# Side-chain edits to a minibinder against a J domain-containing protein

The target was a J domain-containing protein.

Target sequence: MNNYFELLGIEKKYDIDLSDLDRQYFAMQLKYHPDRTNSNTEKQKNLAISIELNKAYSTLKDDLARAEYLLLLNNIVLDDLKVRQGISKEQLNVVWSELEFVETTEDLTKLEHMLNNKILEKQQLTKSLTTAFQNQNMQDAVDSTIRFKYLKNLINNIQLKIKSCK

Starting minibinder sequence: MSEEEVLRKLLENIRKLVKLFKEGVDLDSDAYKAVEDEMIELLKSVKSPVKFARLFFKAWREEMGEDADKYEDVAYGFLGFFYFYM

Structure prediction before any mutation:
Amino acid sequence: MNNYFELLGIEKKYDIDLSDLDRQYFAMQLKYHPDRTNSNTEKQKNLAISIELNKAYSTLKDDLARAEYLLLLNNIVLDDLKVRQGISKEQLNVVWSELEFVETTEDLTKLEHMLNNKILEKQQLTKSLTTAFQNQNMQDAVDSTIRFKYLKNLINNIQLKIKSCK
Amino acid sequence: MSEEEVLRKLLENIRKLVKLFKEGVDLDSDAYKAVEDEMIELLKSVKSPVKFARLFFKAWREEMGEDADKYEDVAYGFLGFFYFYM
Repeated sequence: MNNYFELLGIEKKYDIDLSDLDRQYFAMQLKYHPDRTNSNTEKQKNLAISIELNKAYSTLKDDLARAEYLLLLNNIVLDDLKVRQGISKEQLNVVWSELEFVETTEDLTKLEHMLNNKILEKQQLTKSLTTAFQNQNMQDAVDSTIRFKYLKNLINNIQLKIKSCK
Repeated sequence: MSEEEVLRKLLENIRKLVKLFKEGVDLDSDAYKAVEDEMIELLKSVKSPVKFARLFFKAWREEMGEDADKYEDVAYGFLGFFYFYM
């Protein structure tokens, strides 16, 4: 059974080169395009491979999905219960306070400042994920992935609010 | 469906959820799943996540009474679960 990194010929790590990922994906899709064969059997095989390449690319291209996939490769499924149990009451209080600020604030300058700060926080979580997977520290990888899920959701809410104010 | 109708149905389901907790029902049970699934569908139509959170805590305090503060971490657990469906 080939994992998505193997299928795309990419090194199994969190901090992959996205340009290399793009290049490998498009090269592999050209190789397995259904129109490259006259055989119906080979067309069906190539279509199946192309669909799997799409799933691999979609997963590895997305920073959160990549982290979750690496956890899965380590036999850790990050389901809703595990995510809920992995955040403290204090952390969740902060999340809800930040969401209340986003919901009630009409000042675009404050919202854009908050967004920039959260993007920097996301960059730090990316470094933490890289280190955790490099060191095989699966507890840190889980903890950082859960924080990443909450942070991405908050960033999305800030972006939607900014859009509604324009 | 109006926001008022969505919030009313959410309130009914929060009360069911709290009743299941008070009865000691297993969190992995089909009873919890049924209530949670209905809430998840309703949450797709929520315009104000903060208004939902306020509604949740209001219902929690009403149903739990004197035990509301004692089990507050459970209330936050439910809100953390629902957070991703809004």

All structures and binding outcomes here are computed predictions, with no measurements behind them.

## The binder's loop and fourth helix

The first candidate carried L27E, in a binder loop. The starting design, our initial baseline, could not be placed reliably on the target, so L27 had no assignable partners. With glutamate swapped in, the design ended up a weaker predicted binder. Its placement was also uncertain, leaving the loss unexplained.

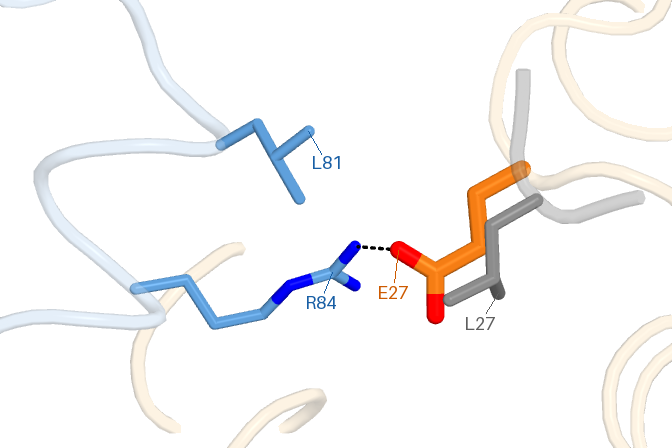
Binder edit L27E near target L81 and R84, with the old side chain gray, the new one orange and target residues blue. Only one of the repeated predictions is pictured each time, with dashes for its possible hydrogen bonds; the text follows the consensus of the predictions, so the two can differ.

Next came V6I+E72D, conservative edits in helices 1 and 4, again at positions without known contacts. What this did to predicted binding was essentially nothing. No dependable binding mode emerged, and the baseline stayed.

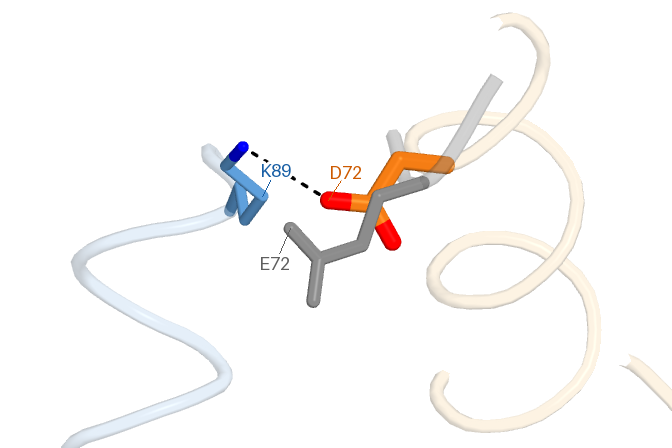
Binder edit E72D beside target K89.

L79F replaced a helix 4 leucine, its partners unknown, with an aromatic ring. Put simply, the binder was expected to stick less tightly. There was no trustworthy interface from which to read a cause.

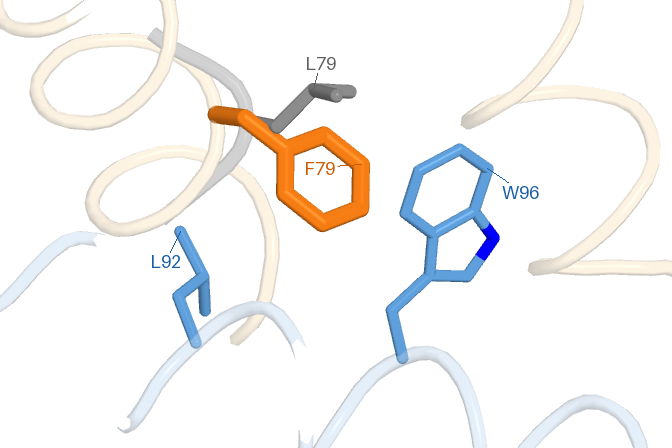
Binder edit L79F with target L92 and W96.

L27I+Y76Q changed the loop leucine and a helix 4 tyrosine, neither with defined contacts. Affinity was estimated to be lower than the baseline's. The docking remained unsettled, and neither edit could be singled out.

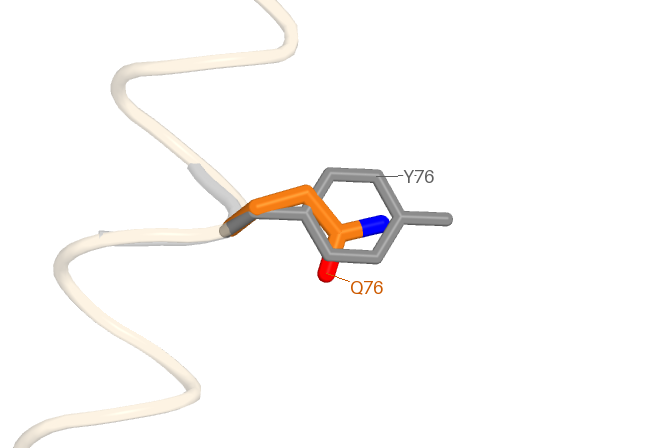
Binder edit Y76Q, with the old binder laid onto the new pose and no target residue near enough to draw.

## Facing target W96 and R84

P49V+F81L changed a helix 3 proline and a helix 4 phenylalanine, both still without assignable partners. The pair was worth a look because it improved predicted binding, becoming the baseline. The complex was now well defined: binder V49 lay against target W96 and L99 and made a backbone hydrogen bond to E103, while binder L81 met target D80. Proline lacks an amide hydrogen, so replacing it may have enabled that bond, though the edits were not tested separately.

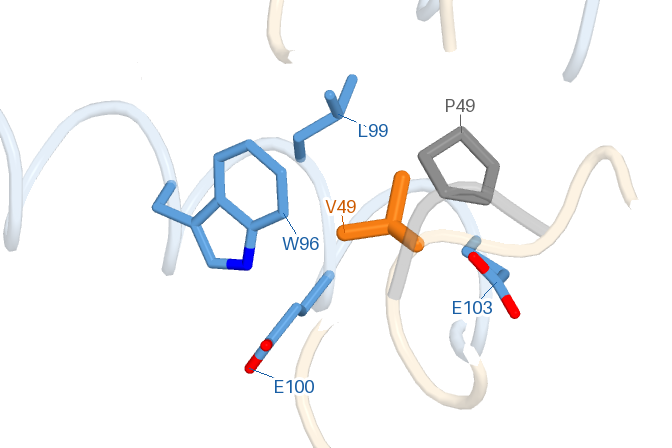
Binder edit P49V among target W96, L99, E100 and E103.

E36A+V49E+F78L altered that valine, a helix 2 glutamate salt-bridged to target R84, and a helix 4 phenylalanine that grazed the same arginine. With these swapped in, the design ended up a far weaker predicted binder and was dropped. It no longer docked convincingly. Removing a salt bridge while putting charge against a hydrophobic patch could account for that.

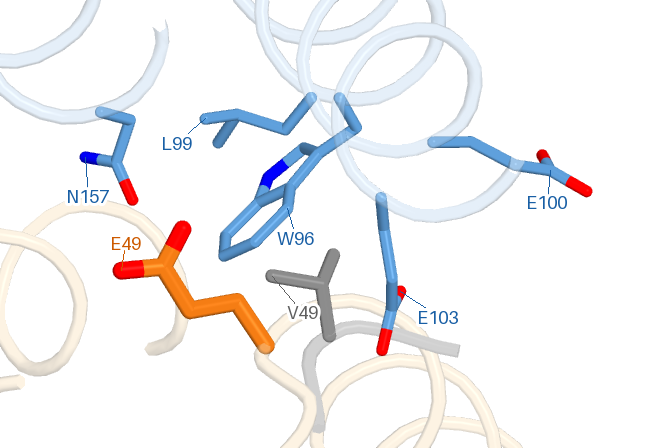
Binder edit V49E with target W96, L99, E100, E103 and N157.

F84L trimmed a ring near the end of helix 4 that rested on target V83, K149, Y150 and N153. Its effect on computed binding was to improve it, and it joined the baseline. Leucine kept those partners except N153, and binder V50 gained contact with target L99. The smaller side chain may have let the binder seat better.

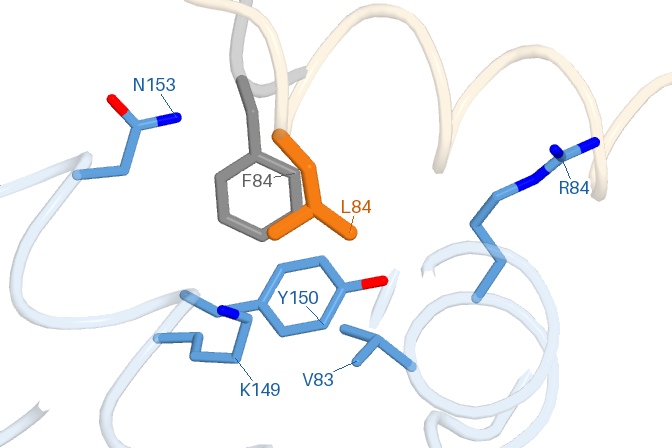
Binder edit F84L with target V83, R84, K149, Y150 and N153.

L79I+L81Q+L84M changed three helix 4 leucines. Binder L79 touched target L92 and W96, with a backbone hydrogen bond to the latter; L81 now leaned on target R84, and L84 on target V83, K149 and Y150. In short, this candidate was predicted to hold far less tightly and was set aside. No reliable complex remained. A β-branched residue within the helix and a polar replacement for leucine were both plausible costs.

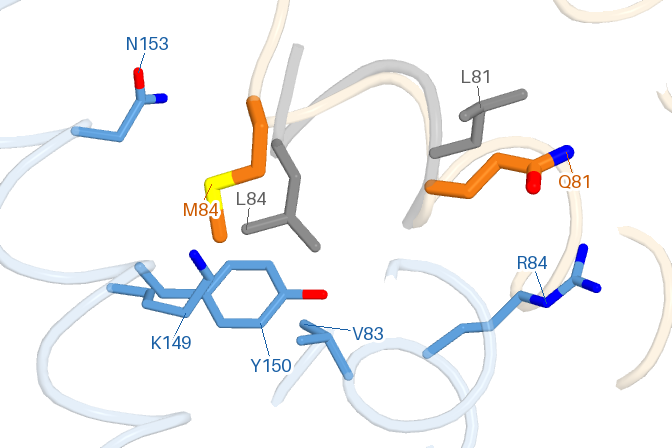
Binder edits L84M and L81Q near target V83, R84, K149, Y150 and N153.

## Around target K89 and Y150

L27E+E72D+G77Q combined two earlier edits with another in helix 4. Binder L27 had no persistent partner, E72 formed a salt bridge with target K89, and the G77 backbone hydrogen-bonded to target R84. Affinity was estimated to be higher than the baseline's, and all three edits were carried forward.

Binder D72 kept the bridge, E27 and Q77 brushed target L81 and Q85, and Q77 also grazed target R84. Elsewhere, binder Y85 gained a hydrogen bond to target D80 and M86 reached target L99, while helix 3 lost some packing. Replacing glycine may have steadied helix 4, but that was not isolated. L27E had been unfavorable alone, so it either depended on context or was carried by its companions.

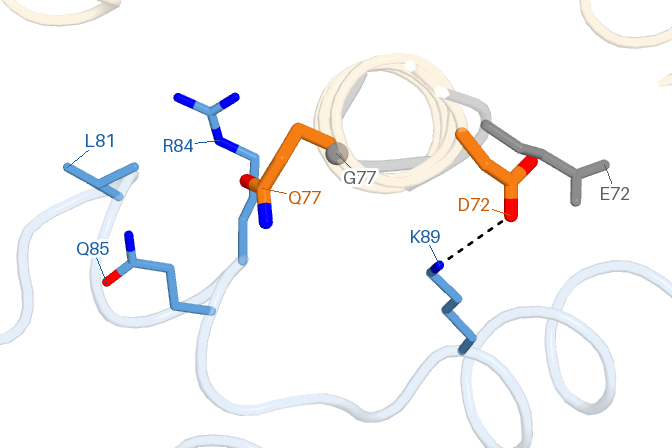
Binder edits G77Q and E72D with target L81, R84, Q85 and K89.

In R54F+Y76R+F82I, the old helix 3 arginine paired with target E100, the tyrosine lay along target K89 and hydrogen-bonded to N93, and the phenylalanine touched target W96. The combination was notable because it severely impaired predicted binding, and it was discarded. The binder lost its defined placement. Disturbing several anchors together was probably too much, and an arginine beside target K89 may have added repulsion.

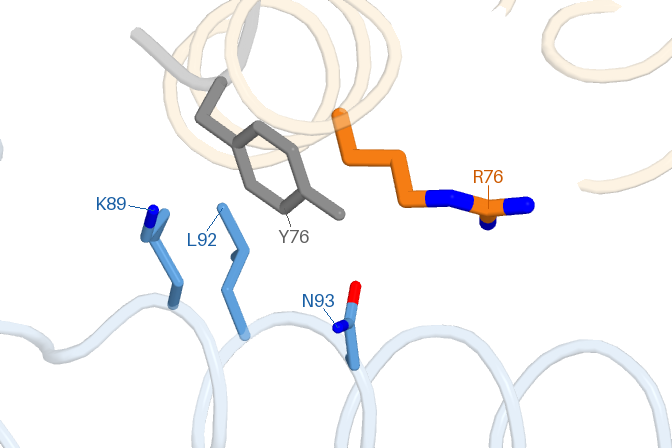
Binder edit Y76R near target K89, L92 and N93.

L84Y put a ring back where leucine contacted target V83 and Y150. With tyrosine in place, the design came out a weaker binder in the prediction, so leucine stayed. Tyrosine actually reached further, adding target I146 and K149 and a hydrogen bond to E68. However, binder L79 lost its packing with target L92 and its hydrogen bond to W96, and binder D73 lost its bridge to target K89. As with phenylalanine, bulk here may have compromised the fit elsewhere.

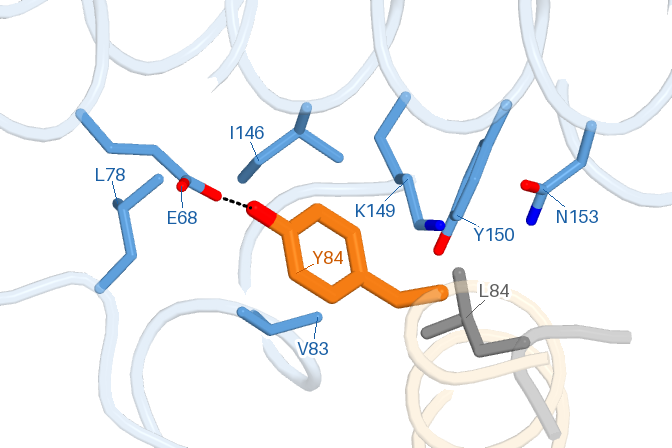
Binder edit L84Y among target E68, V83, I146, K149 and Y150.

N13K+V49L+Y76V spanned three helices. Binder N13 had no lasting target contact, V49 touched target W96 and bonded through its backbone to E103, and Y76 engaged target K89 and N93. What the edits did to modelled binding was reduce it sharply, and none was kept. Binder K13 stayed off the interface, and L49 kept valine's contacts while adding target L99. Binder V76 lost target N93, and the binder's D73 bridge and Y85 hydrogen bond also went. The missing tyrosine was a plausible contributor.

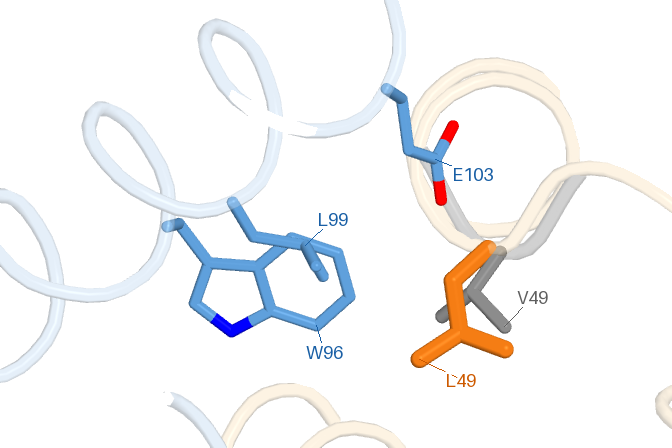
Binder edit V49L with target W96, L99 and E103.

Y76V alone then shortened the same side chain lying against target K89 and N93. Put simply, the binder was predicted to stick less tightly than the baseline, which was retained. Valine touched target K89 and L92 but lost N93, and binder R54 parted from target E100. The tyrosine's reach and hydrogen bonding therefore seemed to matter. The preceding candidate's larger loss suggested a further cost from N13K or V49L.

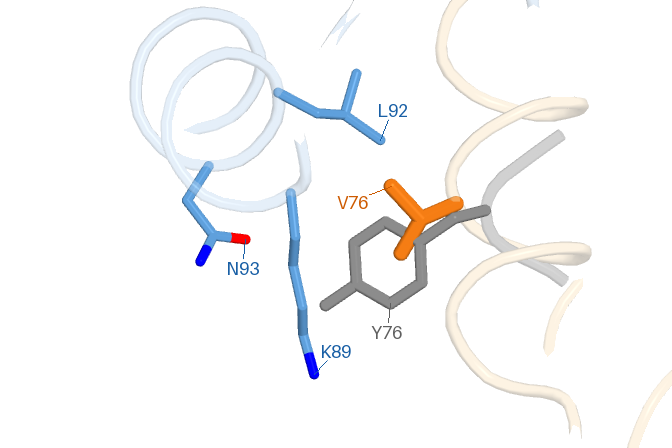
Binder edit Y76V beside target K89, L92 and N93.

## The end of helix 4 and its neighbors

F82L+Y83L+L84Q replaced consecutive residues. Binder F82 touched target W96, and L84 touched target V83 and Y150. Between them, Y83 nestled among target V95, W96, L99, Y150 and N153, hydrogen-bonding to the target backbone at Y150 and L154. Affinity was estimated to be far below that of the baseline, which stood. Binder L82 had no stable partner, L83 retained only target L99, and Q84 merely skimmed the surface. The replacements probably left this largely hydrophobic site underfilled.

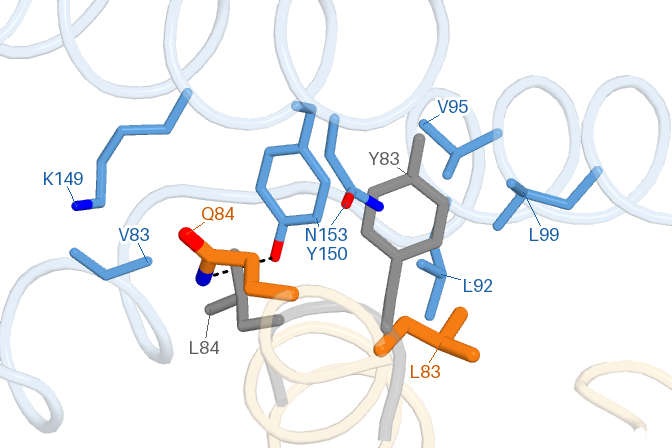
Binder edits Y83L and L84Q with target V83, V95, L99, K149, Y150 and N153.

E36K+R54K+Y85H changed polar contacts: binder E36 bridged to target R84, R54 bridged to target E100, and Y85 both rested on and hydrogen-bonded to target D80. This set deserved attention because it improved predicted binding, and it became the baseline.

Binder K36 now paired with target D80, while binder E27 took over target R84. Binder K54 and H85 preserved their predecessors' salt bridge and hydrogen bond. Target W96 gained binder F57 but lost V49 and A53, and the binder's D73 bridge disappeared. Better charge matching around target D80 and R84 was a reasonable explanation, although no single edit could be credited.

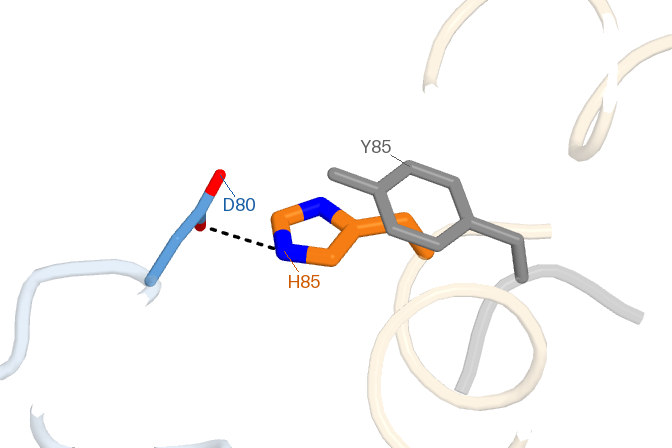
Binder edit Y85H beside target D80.

V49L+Y76V+Y83M revisited three positions. Binder V49 contacted target L99 and E103; Y76 lay across target K89, L92, N93 and W96; and Y83 sat among target W96, L99, Y150 and N153, now hydrogen-bonding to N157. With these swapped in, the design ended up a much weaker predicted binder. Binder L49 kept valine's contacts, but V76 retained only target L92, and M83 only target W96 and L99. The binder's K54 bridge also broke. Losing both tyrosines' packing and hydrogen bonds likely contributed.

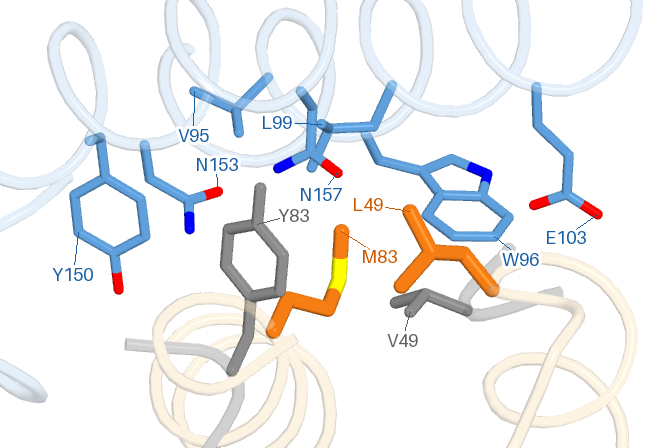
Binder edits Y83M and V49L with target W96, L99, E103, Y150, N153 and N157.

## The whole interface

The best design carried L27E+E36K+P49V+R54K+E72D+G77Q+F81L+F84L+Y85H. It was predicted to bind far better than the start, with a confidently modelled interface.

Final minibinder sequence: MSEEEVLRKLLENIRKLVKLFKEGVDEDSDAYKAVKDEMIELLKSVKSVVKFAKLFFKAWREEMGEDADKYDDVAYQFLGLFYLHM

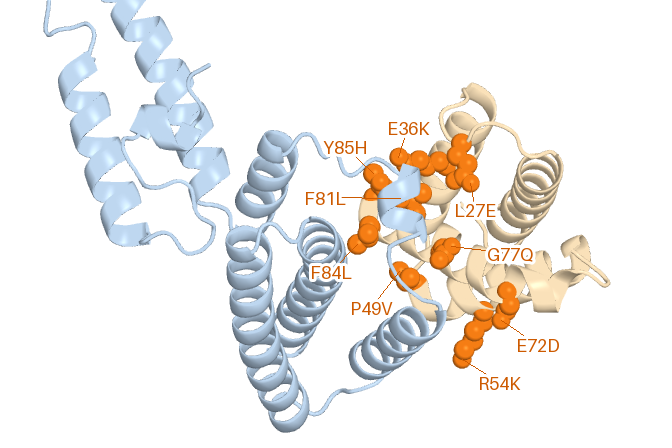
The final complex, with the target pale blue, the binder pale orange and side chains that differ from the start as orange spheres.

The predictions favored a hydrophobic center covering target W96 and L99, supplied by binder V49, V50, F57 and L79, together with tyrosines at 76 and 83 that also hydrogen-bonded to target N93 and N157. Of those tyrosines, only Y76 was tested alone. The backbone at binder 49 and 50 bonded to target E103, and at binder 84 leucine suited the surface by target Y150 better than either aromatic residue tried.

Around that center, the favored design offered complementary polar groups: E27 and Q77 for target R84, K36 and H85 for target D80, K54 for target E100, and D72 for target K89. The predictions argued against shrinking binder Y76 or placing a ring at 84. Less directly, since the evidence came from combined edits, they also disfavored proline, glutamate or leucine at binder 49, glutamine at 81 or 84, and loss of the rings at 82 and 83.